The target was an MmpS family membrane protein from Streptomyces, possibly just one domain of it. Its site combined a strand surface, including Thr33, Arg35, Val66, Arg100 and Thr102, with loops bearing Asp41 to Ala43, Ala64 and Thr104 to Glu106.

Target sequence: MLDTGDDRADKESAVPTAAVTYEVLGEGTADITYRGDGDDDRADTVKNAELPWKKTVDVPLGTAPVISITLGEKGGEASCTLAVRGKHVQRSTASGAYGRSTCTTELSAPEPSAPTEETG

The binder was a 113-residue nanobody with this starting sequence: EVQLVESGGGVVQPGGSLRLSCVASRINYRLDAMAWYRQTPGNQRDWLATIISDGFTAYADSVKGRFTVSRDNAKNTVYLQMNSLRPEDTALYYCRDEIGGYWGQGTLVTVSS

In silico complex, binder last:
């Protein structure tokens, strides 16, 4: 008899999320690695992404959204930015050949059970 | 004000292993996004691996499968396990706090026969 059976399919629907917008500002191209939706632990990678670049994802509370940029051999300058629910919370600039920058923040974990804020 | 201190570098033969450590030396320091880089003379610092506060990791293609980054929050320490080392891995290895922009002073790894 299966001990925890087929329960795993519905665990994730209750976790609240926040809209997170990743942006990379600049000209030309860069390699971009970012944490996507939150359904898995894999980074999404866009090689030679054309700038400017932008993506919004819903990120589960209690996780850490992250975006990294890496410039190519020709260098230049590019900045990552990270916004949570439309509010900019971090910016960082990469410059020069193979320059690299990372933006990340902490999203608060879902509230403890003592105050019930899940409806509001 | 924050110091990051790398250690564990040394001389090793090709095919060998080393584990590097990076310790944050101030109380209440957060390891939100920590990364390892390396640098050879005359070249830029190359990114190798990143670890995020919740354990998420990413690796450069050149080291994927050979290097593993990990963390021990109780010790405020990030590690880089380097296996199957090659002469081209010879470099000065740095850890970096990607959020605060702080660098350590580096630890030298030499891989030679």
């Amino acid at each position: 008899m299966l001990d925890t059976g087929d329960d795993r399919a519905d665990k994730e629907s209750a976790v609240p999320t926040a809209a997170v917008t990743y942006e990379v500002l600049g000209e030309g191209t860069a390699d971009i690695t970012y944490r996507g939706d939150g359904d898995d632990d894999r980074a999404d990678t866009v090689k030679n992404a054309e700038l400017p670049w932008k993506k919004t994802v819903d990120v589960p509370l209690g996780t850490a959204p992250v975006i990294s940029i890496t410039l190519g051999e020709k260098g230049g300058e590019a900045s990552c930015t990270l916004a949570v629910r439309g509010k900019h919370v971090q910016r960082s600039t990469a410059s020069g050949a193979y320059g690299r920058s990372t933006c990340t923040t902490e999203l608060s974990a879902p509230e403890p059970s003592a105050p019930t804020e899940e409806t509001g | 004000e924050v110091q990051l201190v790398e250690s564990g570098g040394g001389v090793v033969q090709p095919g060998g292993s080393l584990r590097l450590s990076c310790v944050a030396s101030r109380i209440n320091y957060r390891l939100d996004a920590m990364a390892w880089y390396r640098q050879t003379p005359g070249n830029q610092r190359d990114w190798l691996a990143t670890i995020i506060s919740d354990g998420f990791t990413a690796y450069a293609d050149s080291v994927k499968g050979r290097f593993t980054v990990s963390r021990d929050n109780a010790k405020n320490t990030v590690y880089l396990q380097m296996n199957s080392l090659r002469p081209e891995d010879t470099a000065l290895y740095y850890c970096r706090d990607e959020i605060g922009g702080y660098w350590g002073q580096g630890t030298l790894v030499t891989v030679s026969s």

Numbering runs sequentially along each chain, not by an antibody scheme. Every structure and binding outcome here came from computation, not experiment. All mutations were in the binder, and each step was built on and compared with the running best.

## Step 1: position 56

Mutating phenylalanine 56 to proline gave a much poorer predicted binder. This CDR2 ring had rested against the target's Arg35, Asp41, Arg42, Ala43 and Val66, and the variant had no reliable pose. Proline probably could not cover that patch, and may have strained the backbone.

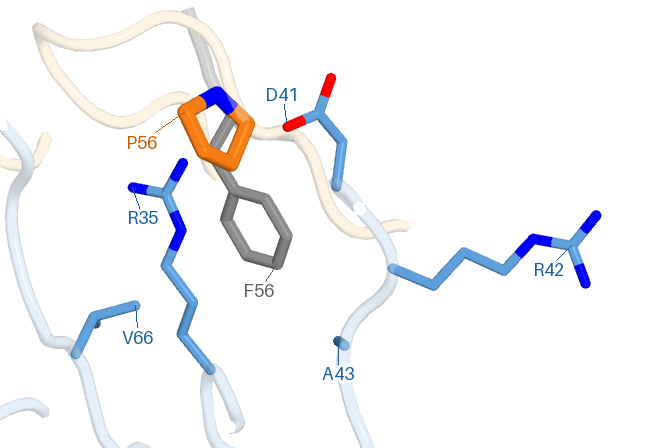
Phenylalanine 56 to proline, overlaid on the earlier pose near target Arg35, Arg42 and Val66, with the old side chain gray, the new one orange and target residues blue. Dashes in these pictures mark polar contacts in a single prediction; a bond that most other predictions lack is treated as absent in the text.

## Step 2: position 56 again

Phenylalanine 56 to leucine was predicted to destabilize the complex greatly. Again the binder could not be placed with confidence. Since leucine is also hydrophobic, the patch seemed to need the ring's size or flat shape.

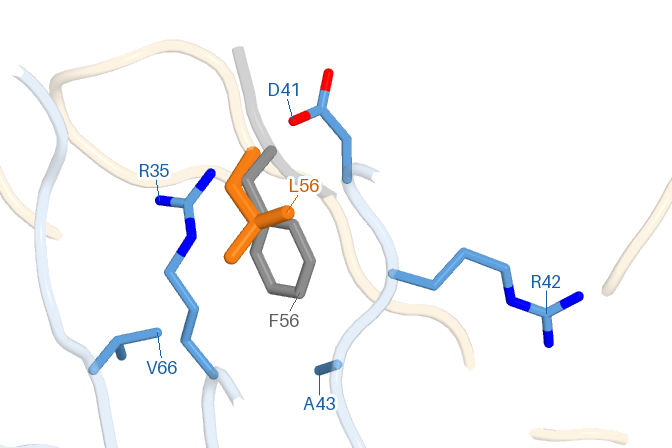
Phenylalanine 56 to leucine, with target Arg35, Arg42 and Val66.

## Step 3: position 100

Glycine 100 to tyrosine, in CDR3, made a far better predicted binder and became the running best. Neither residue held a steady target contact. However, binder Glu98 gained hydrogen bonds to target Thr102, one between backbones, and binder Asp54 settled against target Ala64. Replacing a flexible glycine may have steadied the loop.

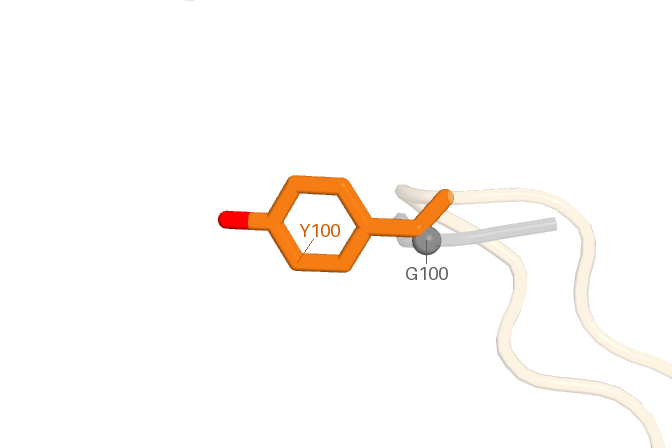
Glycine 100 to tyrosine, with the old binder overlaid on the new pose and no target residue close enough to draw.

## Step 4: positions 53 and 100

Serine 53 to leucine with tyrosine 100 to asparagine produced a much poorer predicted binder. In CDR2, leucine leaned on target Glu106, which serine had only grazed, while Asn100 made no lasting contact. The pose moved, and binder Arg30 lost its salt bridge to Glu106. Either mutation could have been responsible.

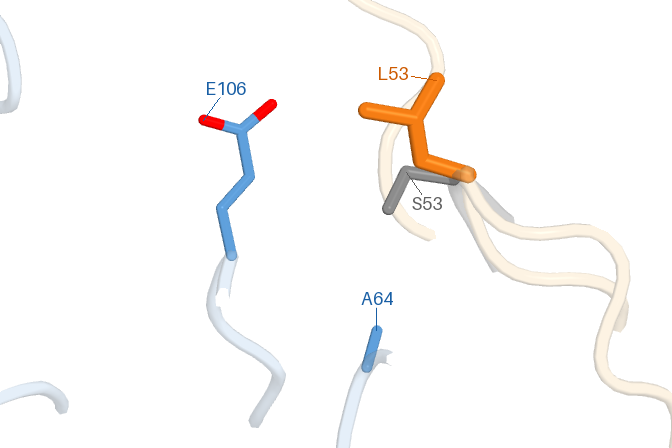
Serine 53 to leucine, with target Ala64 and Glu106.

## Step 5: positions 30 and 54

Together, arginine 30 to phenylalanine and aspartate 54 to glutamate were predicted to destabilize the complex severely. No dependable pose emerged. Arg30 in CDR1 had paired with target Glu106, and Asp54 in CDR2 with target Arg35 and the Ala64 backbone. Phenylalanine removed one charge, while glutamate may have been too long for the other site.

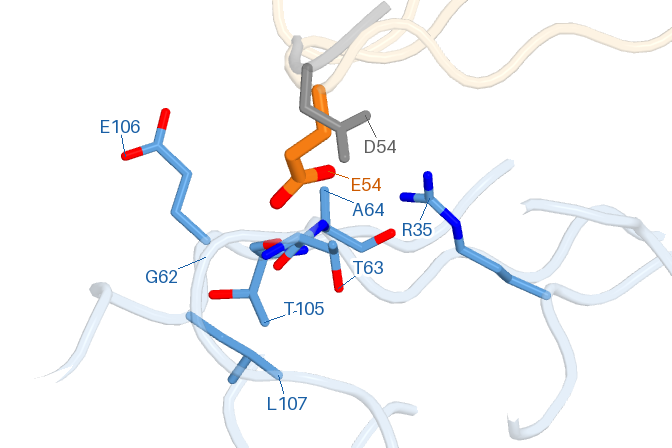
Aspartate 54 to glutamate, overlaid on the earlier pose near target Arg35, Thr63 and Ala64.

## Step 6: positions 28 and 52

The variant with asparagine 28 to serine and isoleucine 52 to threonine was a poorer predicted binder. Position 28 in CDR1 stayed free of steady contacts. In CDR2, Ile52 had touched target Val66 and Thr104, whereas threonine touched Ala64 and Val66. A smaller, more polar residue may have filled this space less well, though the two effects were not separated.

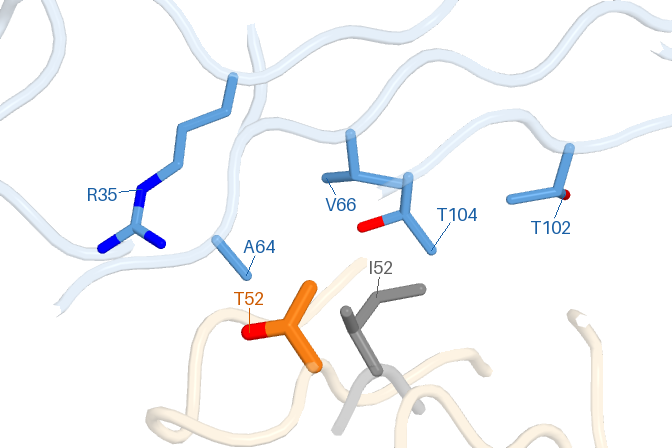
Isoleucine 52 to threonine, with target Ala64, Val66 and Thr104.

## Step 7: positions 54 and 96

Aspartate 54 to histidine plus arginine 96 to tryptophan yielded a far poorer predicted binder. Histidine still touched target Ala64, but lost the backbone hydrogen bond and the Arg35 salt bridge. In CDR3, tryptophan only brushed target Arg100, whose backbone Arg96 had hydrogen-bonded. Both polar losses plausibly contributed.

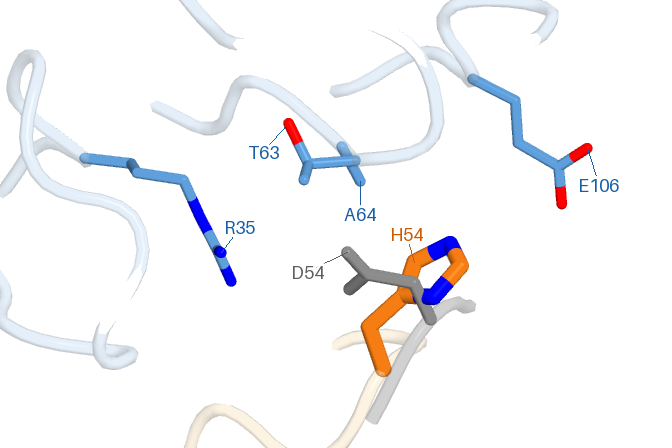
Aspartate 54 to histidine, with target Arg35, Thr63 and Ala64.

## Step 8: positions 33 and 56

Strong destabilization of the complex was predicted for alanine 33 to glutamate with phenylalanine 56 to valine. The variant lacked a trustworthy pose. Ala33 in CDR1 had sat against target Thr102, perhaps leaving little room for a long, charged residue. Given the earlier results at 56, losing the ring might have been enough alone.

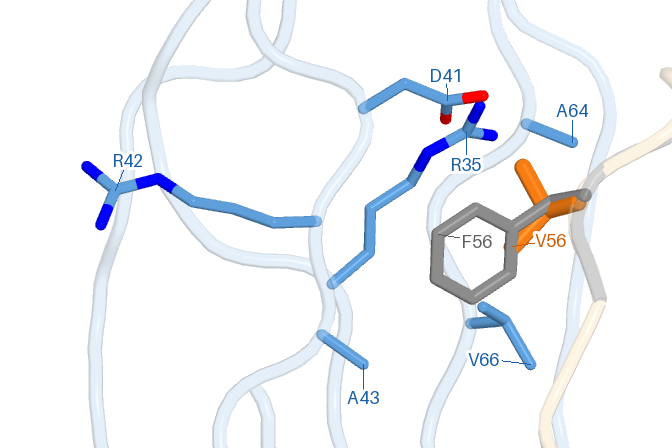
Phenylalanine 56 to valine, overlaid on the earlier pose near target Arg35, Arg42 and Val66.

## Step 9: position 28

Asparagine 28 to threonine left a much poorer predicted binder. Neither side chain engaged the target steadily, so local contacts did not explain it. Elsewhere, binder Arg96 and Glu98 lost hydrogen bonds to the backbones of target Arg100 and Thr102, suggesting an indirect effect.

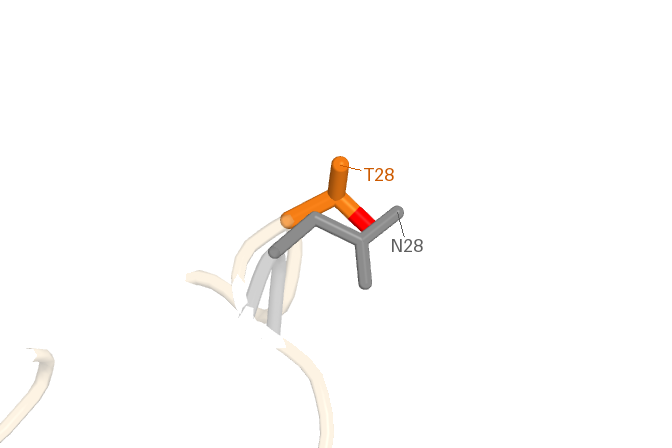
Asparagine 28 to threonine, with the old binder overlaid on the new pose and no target residue within drawing range.

## Step 10: position 50

Threonine 50 to aspartate, in CDR2, was predicted to destabilize the complex substantially. Aspartate formed a salt bridge with target Arg100, which threonine had hardly reached. However, binder Arg96 lost its hydrogen bond to that arginine's backbone, and binder Glu98 lost both of its bonds to Thr102. The new charge pair apparently cost more than it supplied.

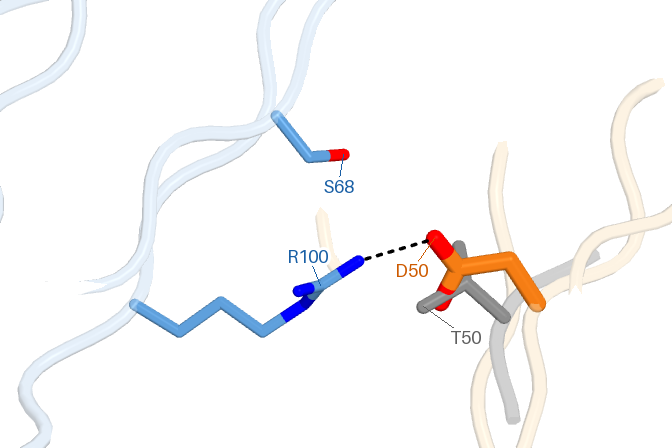
Threonine 50 to aspartate, with target Ser68 and Arg100.

## Step 11: positions 32 and 96

Combining aspartate 32 to isoleucine with arginine 96 to histidine gave a far poorer predicted binder. In CDR1, isoleucine replaced a like-charge encounter with target Glu106 by packing. But histidine lost the bond to the target's Arg100 backbone, and binder Glu98 lost its Arg100 salt bridge. These losses may have outweighed any relief from repulsion.

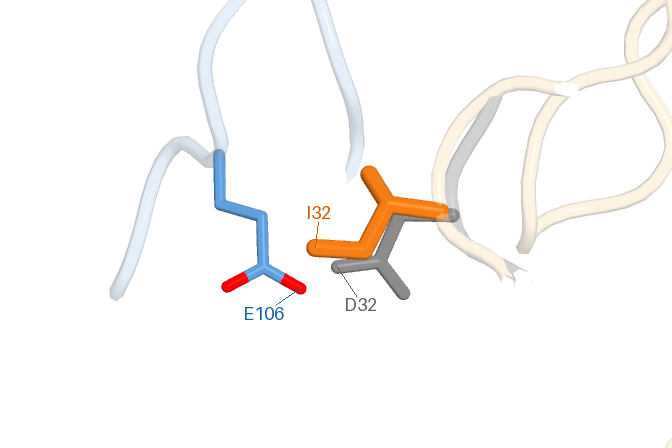
Aspartate 32 to isoleucine beside target Glu106, with the old binder overlaid on the new pose.

## Step 12: positions 52 and 56

Isoleucine 52 to valine with phenylalanine 56 to serine was predicted to destabilize the complex heavily. No convincing pose was found. Both original side chains had touched target Val66, so shrinking them probably stripped away nonpolar packing, though their shares were unknown.

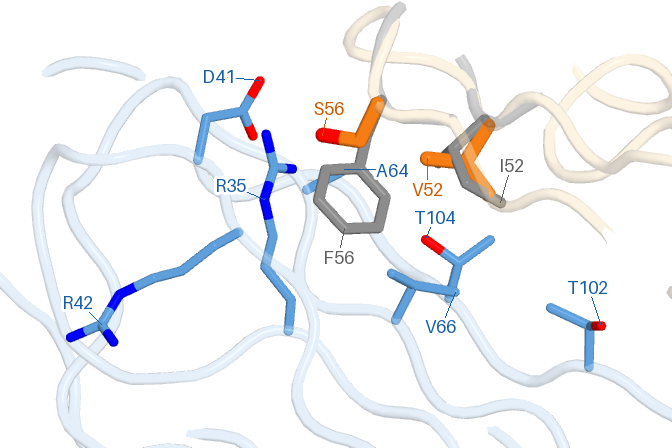
Phenylalanine 56 to serine and isoleucine 52 to valine, overlaid on the earlier pose near target Arg35, Val66 and Thr104.

## Step 13: positions 32 and 58

A poorer predicted binder came from aspartate 32 to isoleucine with alanine 58 to asparagine. Isoleucine removed the charge near target Glu106 but only skimmed Thr104. In CDR2, asparagine made glancing contact with target Thr33 and Ala43, where alanine had made nothing steady. This apparently did not offset binder Glu98 losing its Arg100 salt bridge and Thr102 backbone bond.

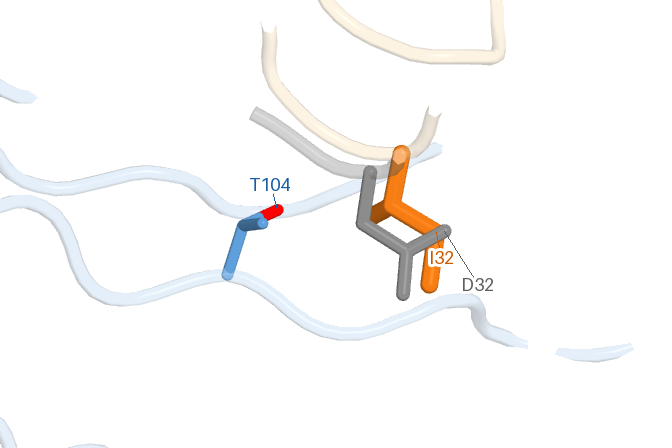
Aspartate 32 to isoleucine, with target Thr104.

## Step 14: position 53

Serine 53 to phenylalanine made a much poorer predicted binder. Serine had sat at the edge of target Ala64 and Glu106, and the variant had no reliable pose. The ring may not have fitted in this version of the binder.

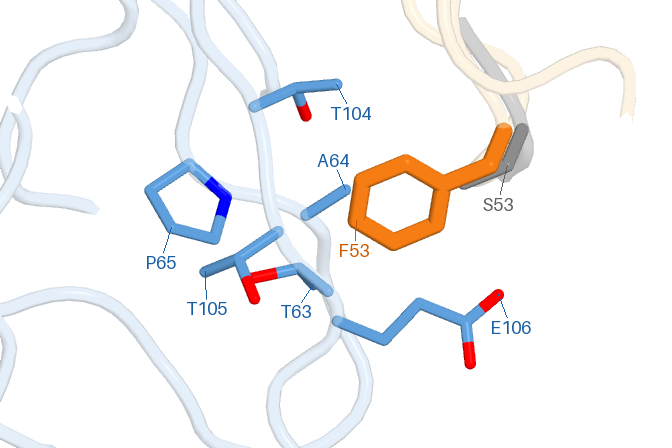
Serine 53 to phenylalanine, overlaid on the earlier pose near target Ala64, Thr104 and Glu106.

## Step 15: positions 32 and 58 again

Aspartate 32 to leucine with alanine 58 to methionine was predicted to stabilize the complex, and this became the running best. Leucine lay against target Glu106 without aspartate's repulsion, and methionine reached Thr33, Ala43 and Val66, which alanine had not steadily touched. Two hydrogen bonds to the target backbone disappeared, but the added packing may have compensated. Neither mutation was tested alone.

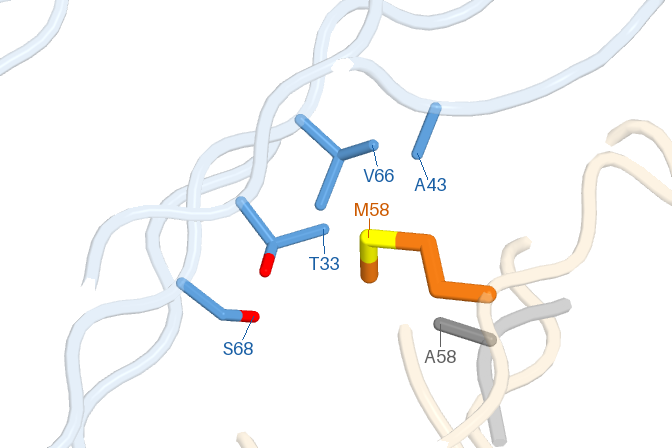
Alanine 58 to methionine, with target Thr33, Ala43 and Val66.

## Step 16: position 98

With glutamate 98 to leucine, in CDR3, the design was a far poorer predicted binder. A salt bridge to target Arg100 gave way to packing on Thr102. Nonpolar contact seemed an inadequate substitute for that charge pair.

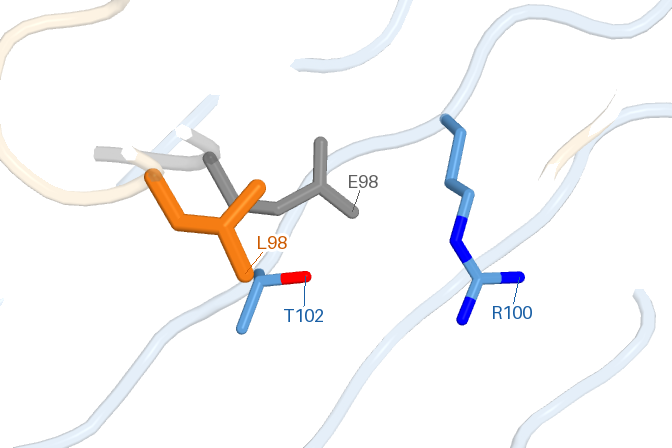
Glutamate 98 to leucine, with target Arg100 and Thr102.

## Step 17: positions 53 and 101

Serine 53 to phenylalanine with glycine 101 to asparagine gave a better predicted binder and was kept. Serine had by then rested on target Glu106, and the ring extended across Ala64, Thr104, Thr105 and Glu106. Position 101 in CDR3 had no steady contact either way, but binder Thr50 and Arg96 gained hydrogen bonds to target Arg100. The contrast with step 14 suggested that Phe53 depended on context: Asn101, Leu32 or Met58 might have accommodated it.

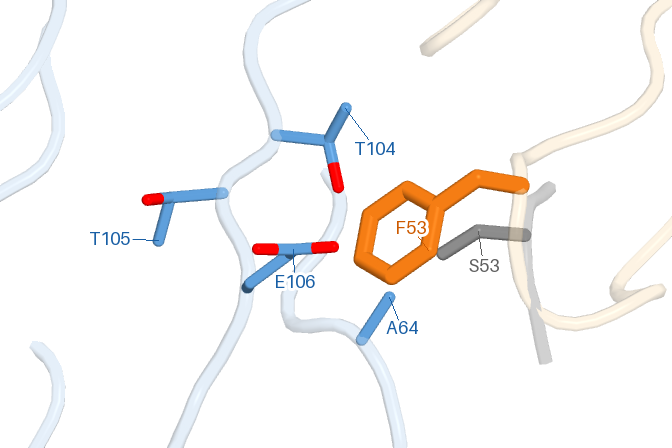
Serine 53 to phenylalanine, with target Ala64, Thr104, Thr105 and Glu106.

## The overall best design

The step 17 design carried Leu32, Phe53, Met58, Tyr100 and Asn101. It was a far better predicted binder than the start, with a confidently modelled interface.

Final sequence: EVQLVESGGGVVQPGGSLRLSCVASRINYRLLAMAWYRQTPGNQRDWLATIIFDGFTMYADSVKGRFTVSRDNAKNTVYLQMNSLRPEDTALYYCRDEIYNYWGQGTLVTVSS

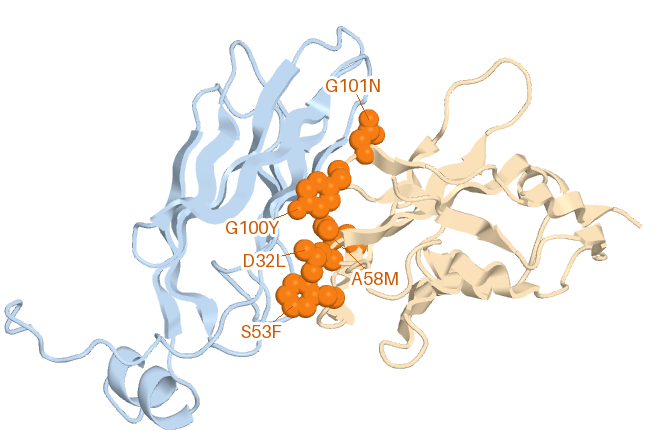
The whole final complex, with the target pale blue, the binder pale orange and side chains that differ from the start as orange spheres.

## What the predictions favored

The predictions favored a large aromatic at binder position 56, against target Arg35 and Asp41 to Ala43, with hydrophobic support from Ile52 on Val66 and Met58 on Thr33. The best design also had leucine at 32 and phenylalanine at 53, though each succeeded only alongside other mutations.

Three salt bridges accompanied this packing: binder Arg30 to target Glu106, Asp54 to Arg35, and Glu98 to Arg100. Only Glu98 was tested alone. Binder Thr50 and Arg96 added hydrogen bonds to target Arg100, and tyrosine beat glycine at binder position 100 without any steady target contact.

The predictions argued against smaller residues at 56, aspartate at 50, leucine at 98 and threonine at 28. An extra salt bridge did not guarantee a gain, and residues away from the interface still mattered.